Mutating a minibinder against an Alistipes lipocalin-like protein

The target was a lipocalin-like domain-containing protein from Alistipes, possibly a single domain of it, with this sequence: MKTLPIRLRLLLGAAVLLTGCFEKSGTYGPDPGEAILALTAHGWETEHPDGPGTIKETWTFRPIGNGRTELLRTHGDGSEERSETFFLWEYVGPNYNVLYIAAENLRSCYWAVEELTHGTLTVRKSFIDPDLVTSGDYSERIRFSAVR

The binder was a 93-residue miniprotein that started as: GYIQEFPFDPKKTVYKFPGGDNYSIFAFAKPNDDEDDDEYDQKVSVLIRRKRLIGGREVRDYFAKKYKINKEDLTLDVIKDFVDEALEEVKQN

The site lay mostly on the target's strands. It offered hydrophobic and aromatic side chains at Ile64, Phe86, Leu88 and Tyr100, positive charges at Arg62 and Arg68, and negative charges at Glu84, Glu90 and Glu104. All structures and binding outcomes here were predicted computationally, and none was measured. Each variant was made from, and compared with, the best design so far, called the working design. Mutations always refer to binder residues.

The first variant, Lys16Leu, Ser45His, Tyr62Asn and Lys66Tyr, was predicted to bind far more weakly. Lys16 had rested against target Ile64, while the other three had made hydrogen bonds along target residues Ala103 to Asn105. The variant could not be placed reliably on the target, and no single mutation could be blamed.

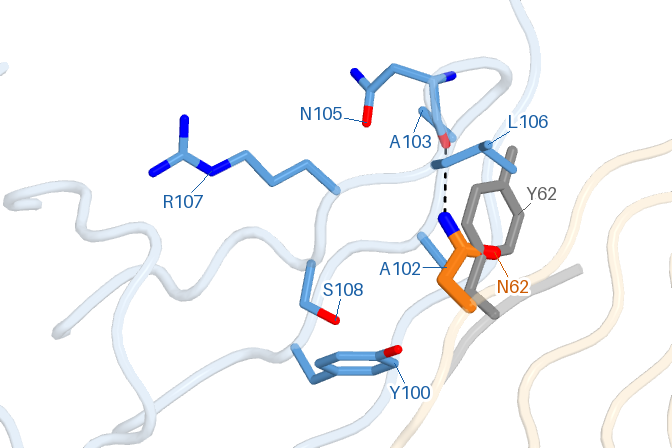
Tyr62Asn is shown near target Tyr100, Ala102 and Ala103, with the old side chain gray, the new one orange and target residues blue. The close-ups each come from a single predicted structure, whose polar contacts are dashed; only those that persist from model to model count as bonds in the text.

Lys16Arg with Phe26Tyr also gave a much poorer predicted binder, with no dependable pose. Phe26 had nestled against target Ile64, Gly65, Asn66 and Leu88. An added hydroxyl may not have fitted there, although the change at position 16 could also have been responsible.

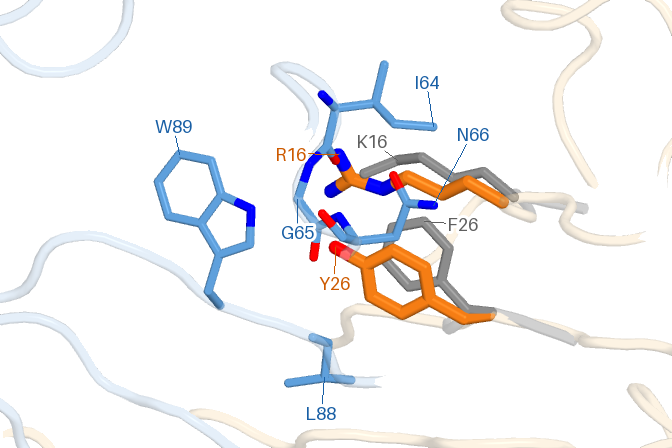
Phe26Tyr and Lys16Arg are overlaid on the earlier pose near target Ile64, Asn66 and Leu88.

With Lys30His and Tyr62Phe, predicted affinity was far higher, and this became the working design. Position 30 traded a salt bridge to target Glu104 for packing against Phe86. Position 62 lost its hydrogen bonds to the target backbone but gained contact with Leu88. Together, the mutations suggested that covering these hydrophobic side chains was worth more than the polar contacts given up.

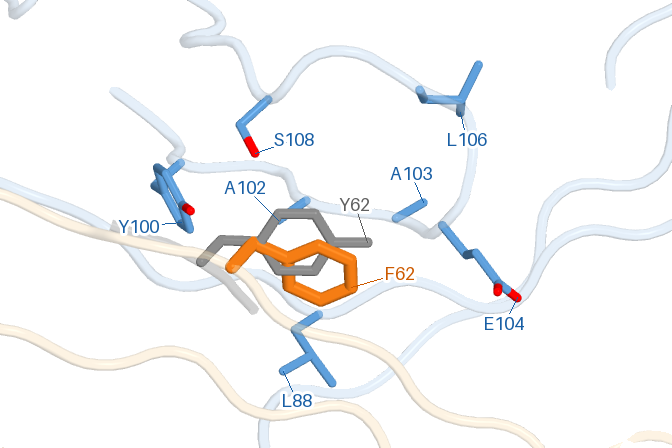
Tyr62Phe is shown with target Leu88, Ala102, Ala103 and Glu104.

Phe6Tyr, Phe8Leu, Ser24Asn and Gln42Arg left predicted affinity about the same and were not kept. Leu8 lost the loop's contacts with target Arg62, Gly67 and Arg68, Asn24 only grazed the target, and positions 6 and 42 made no lasting contact. The ring at position 8 appeared dispensable here.

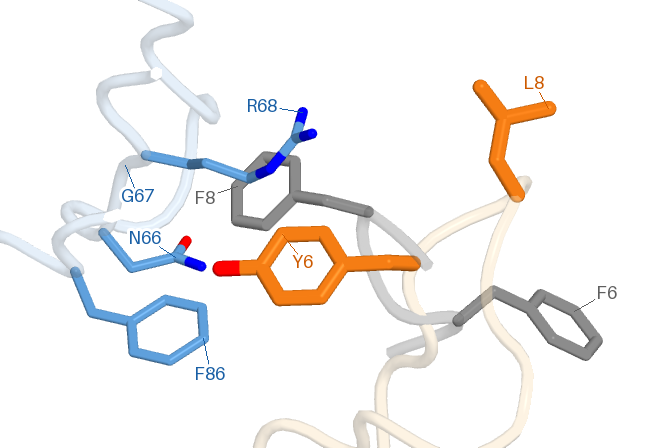
Phe8Leu and Phe6Tyr are superposed near target Gly67, Arg68 and Phe86.

The pair Leu47Lys and Arg60Ser was expected to reduce affinity sharply. Leu47 had lain against target Phe86, Phe87 and Leu88, and Arg60 had formed a salt bridge with target Glu90. No reliable complex emerged, plausibly because a charge entered a hydrophobic patch while a complementary charge was removed.

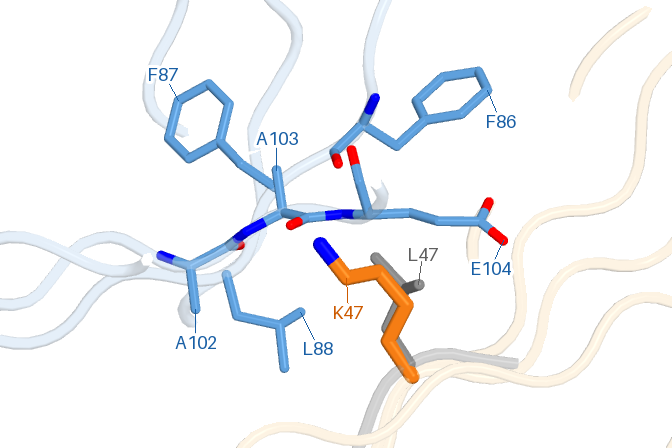
Leu47Lys is overlaid on the earlier pose near target Phe86, Phe87 and Leu88.

Phe8Glu with His30Phe was predicted to bind more tightly, and both were carried forward. Glu8 only brushed target Arg62 and Arg68, where the ring had packed. Phe30 kept the contact with target Phe86, which binder Phe6 now joined, and binder Phe28 reached target Leu88. A less polar ring at position 30 probably suited this patch, though its effect was not isolated.

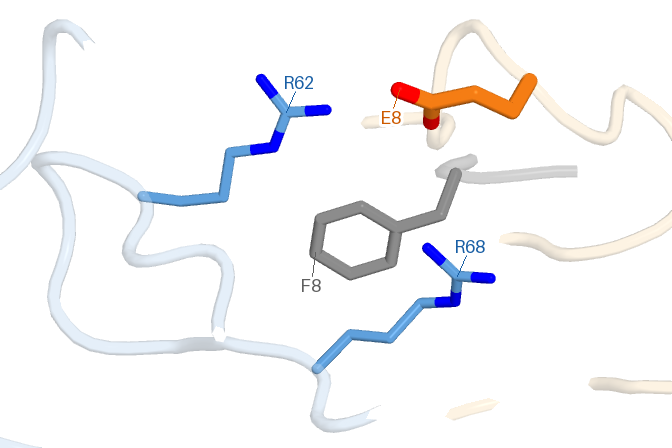
Phe8Glu is superposed near target Arg62 and Arg68.

Predicted affinity was essentially unchanged by Phe6Leu and Phe28Val, so the working design stayed. Leu6 drew back from target Arg68 and Phe86, while Val28 held on to Phe86 but lost Asn66 and Leu88. Smaller hydrophobic side chains seemed adequate at both positions.

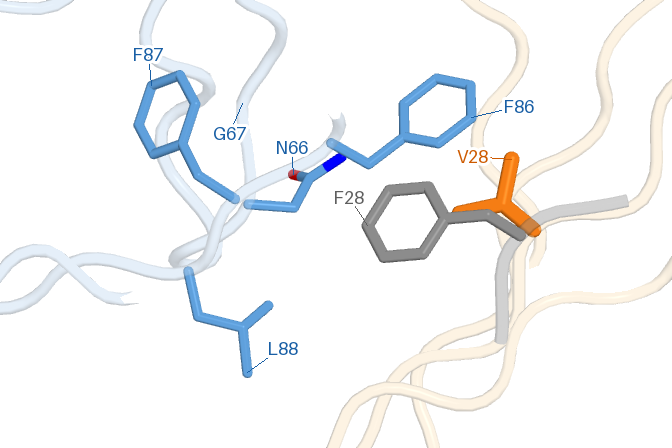
Phe28Val is shown with target Asn66, Phe86 and Leu88.

Gln4Glu and Glu8Gln produced a comparable predicted binder and were set aside. Position 4 lost its contact with target Ile64, and position 8 its faint touch on Arg62 and Arg68, suggesting that neither interaction contributed much.

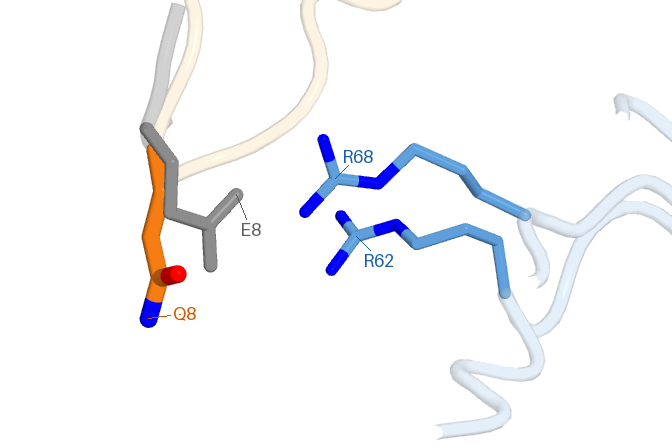
Glu8Gln is shown with target Arg62 and Arg68.

The variant carrying Phe28Ser and Phe62Tyr was much less likely to bind, by the model. Ser28 touched only target Phe86, as valine had. Tyr62 kept its packing and added a hydrogen bond to the backbone of target Glu104. The contacts alone did not explain the drop, but placing hydroxyls against hydrophobic surface may have been costly.

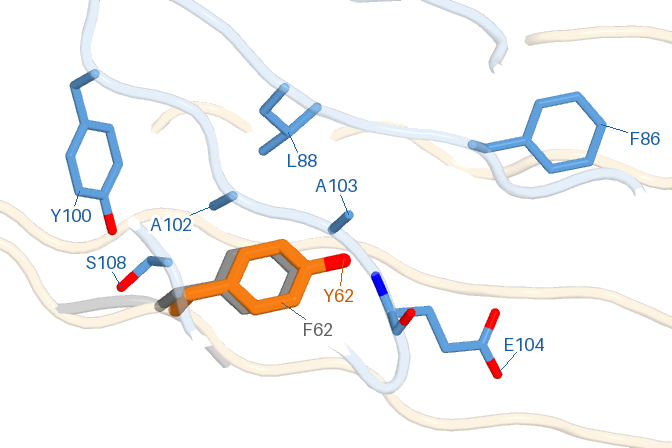
Phe62Tyr is shown with target Leu88, Ala102, Ala103 and Glu104.

After Arg49Val and Arg60Thr, predicted affinity was far lower, and the pose was uncertain. Both arginines, on neighboring binder strands, had paired with target Glu90 and leaned on Tyr100. Short, neutral replacements could supply neither their charge nor their reach.

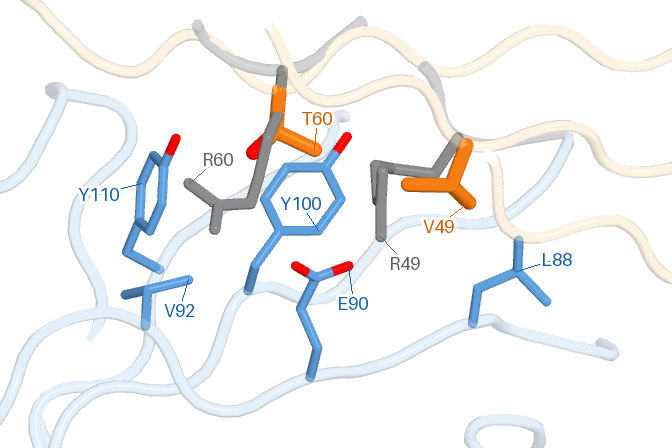
Arg60Thr and Arg49Val are overlaid on the earlier pose near target Glu90, Val92 and Tyr100.

Tyr2Ala with Arg60Ile was predicted to bind much more weakly. Position 2 made no stable contact before or after. Ile60 still met target Tyr100 but lost Val92 and the salt bridge to Glu90. Binder Lys51 formed a new bridge to that glutamate, apparently without making up for the arginine.

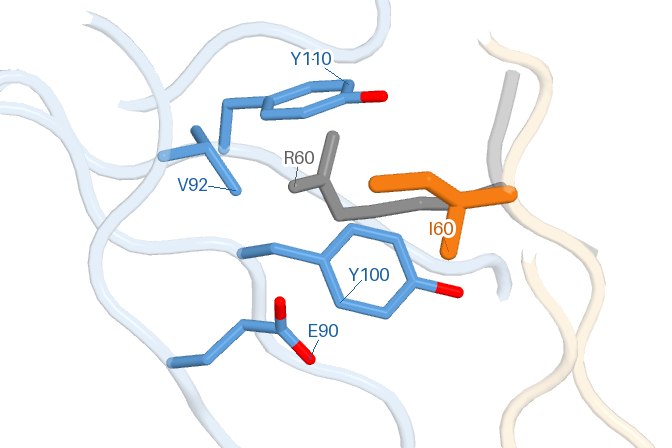
Arg60Ile is shown with target Glu90, Val92 and Tyr100.

Phe6Glu, Glu58Lys, Asp61Glu and Glu72Asp made little difference to predicted affinity and were not adopted. Glu6 gave up packing against target Arg68 and Phe86, while the other positions lay at the fringe of the interface or beyond it. Even reversing the charge at position 58, near target Asp129, brought no evident benefit in this combination.

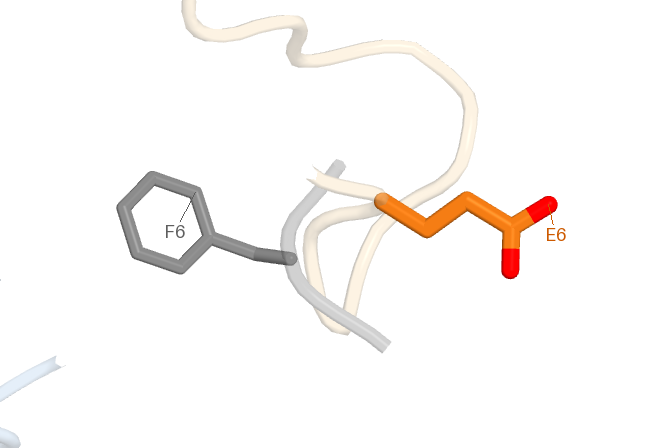
Phe6Glu is superposed with no target residue close enough to draw.

With Tyr2Ile and Leu47Tyr, predicted binding held level, and the working design was retained. Position 2 remained out of contact. Tyr47 still covered target Phe86 and Leu88, losing Phe87 but hydrogen bonding to the Phe86 backbone, so there seemed to be room for an aromatic ring.

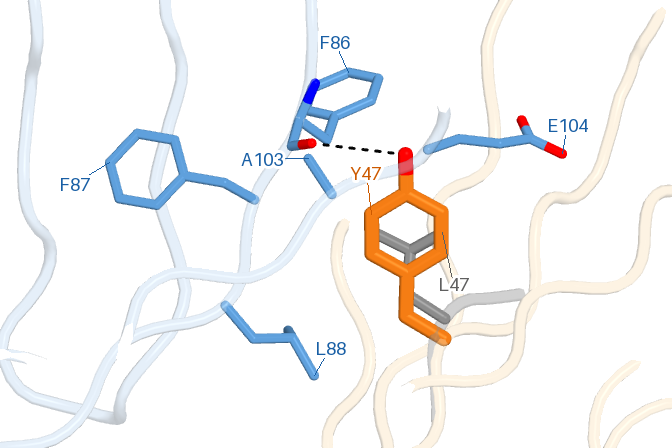
Leu47Tyr is shown with target Phe86, Phe87 and Leu88.

Tyr2Phe, Leu47Val, Arg49Gln and Glu58Pro made a far poorer predicted binder, with no trustworthy pose. Valine may have fallen short of target Phe86 and Leu88, glutamine could not preserve the salt bridge to target Glu90, and proline may have distorted a binder strand. These possibilities could not be separated.

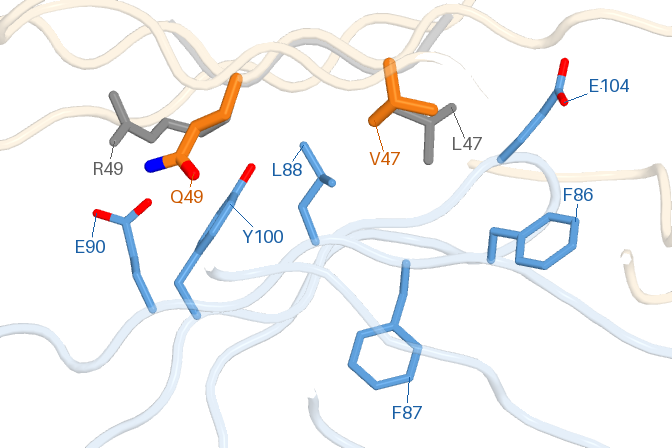
Arg49Gln and Leu47Val are overlaid on the earlier pose near target Phe86, Leu88, Glu90 and Tyr100.

Glu8Phe, Lys12Ile, Phe62Gly and Lys65Phe were expected to enhance affinity, and all four entered the working design. Phe8 spread across target Thr60, Arg62, Gly67, Arg68 and Phe86. Ile12 gave up a salt bridge to target Glu84, but packed against Phe86 and removed a positive charge beside Arg68. Gly62 exchanged the ring's packing for a hydrogen bond from its backbone to target Tyr100, and Phe65 stayed out of contact. Better loop packing was a plausible source of the gain, though no mutation was tested alone.

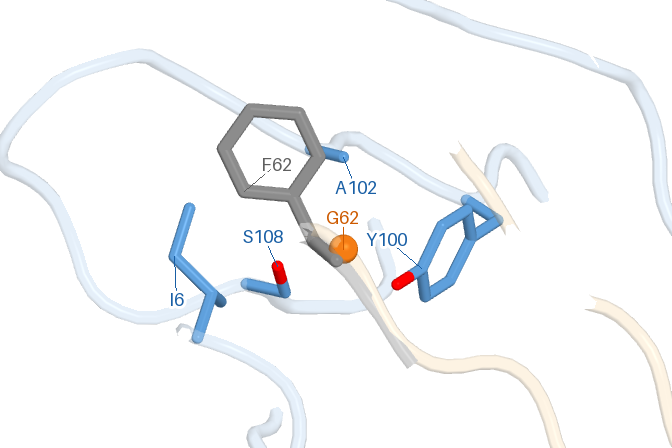
Phe62Gly is superposed near target Tyr100, Ala102 and Ser108.

Leu47Lys with Asn93Glu made binding far less likely, by the model, and left the pose unresolved. Asn93, at the binder's terminus, had made no lasting contact. The likelier cause was therefore the lysine, which put a charge where leucine had met target Phe86, Phe87 and Leu88.

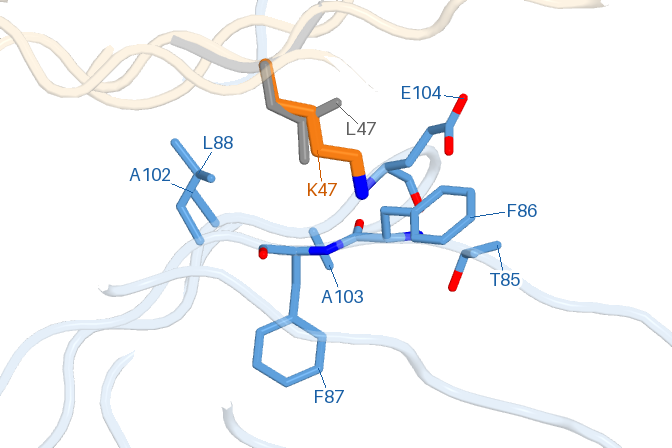
Leu47Lys is overlaid on the earlier pose near target Phe86, Leu88 and Glu104.

For Phe26Leu, Arg50Asp, Arg57Lys and Gly62Tyr, predicted affinity was much lower, and no convincing complex formed. Arg50 had been out of contact, and Arg57 had touched target Leu132. Shrinking the side chain that spanned target Ile64 and Leu88, or returning a bulky ring beside target Tyr100, could each have contributed.

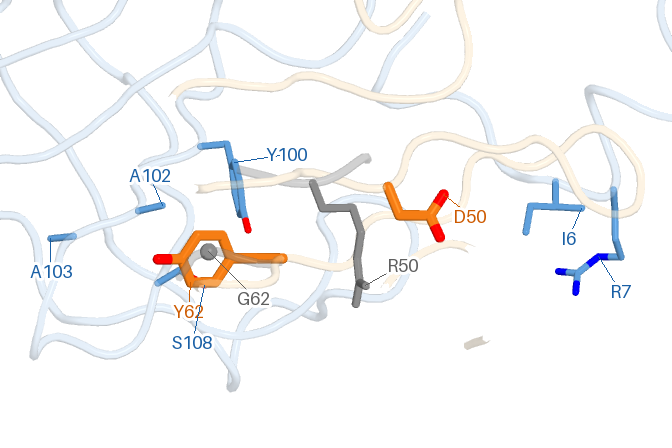
Gly62Tyr and Arg50Asp are shown with target Tyr100, Ala102 and Ala103.

The Ile12Trp and Glu89Gln variant was predicted to bind more weakly. Position 89, on the binder's helix, stayed off the target. Trp12 kept target Phe86 and reached Arg68, but binder Phe8 lost its hold on target Arg62, Gly67 and Arg68. The larger ring may have crowded its loop neighbor.

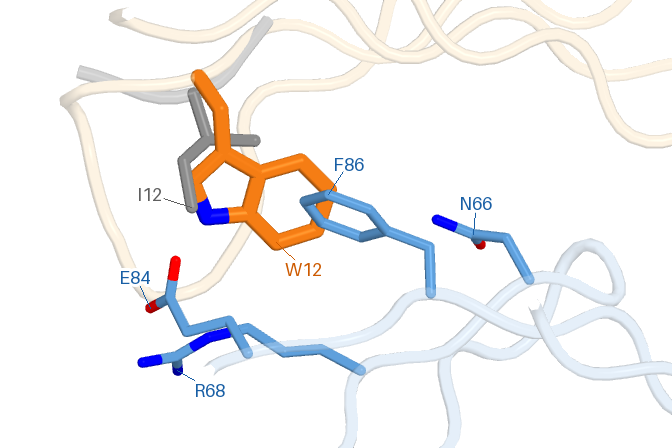
Ile12Trp is shown with target Arg68, Glu84 and Phe86.

The best design overall differed from the start by Lys12Ile, Lys30Phe, Tyr62Gly and Lys65Phe, and was predicted to bind far more tightly, with a confidently modelled interface. Its sequence was: GYIQEFPFDPKITVYKFPGGDNYSIFAFAFPNDDEDDDEYDQKVSVLIRRKRLIGGREVRDGFAFKYKINKEDLTLDVIKDFVDEALEEVKQN

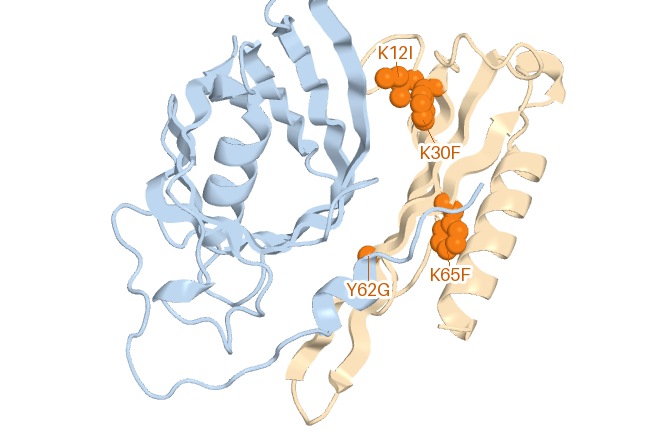
The final complex is shown with the target pale blue, the binder pale orange and side chains that differ from the start as orange spheres.

The predictions favored a binder that covered target Phe86 and Leu88 with hydrophobic side chains. Binder Phe26, Phe28, Phe30 and Leu47 did this from the strands, joined by Phe8 and Ile12 from a loop. Valine at 28 and tyrosine at 47 were tolerated, as were several residues at 6 and 8, whereas both variants that replaced Phe26 fared much worse. Beside this patch, the predictions favored long, positive side chains, with binder Arg49 and Arg60 pairing with target Glu90 and lying against Tyr100. Binder position 62 did best with phenylalanine or glycine.

With the caution that mutations always came in groups, the predictions argued against lysine at binder position 47, hydroxyl-bearing side chains at 26, 28 or 62, tryptophan at 12, and the loss of either arginine facing target Glu90.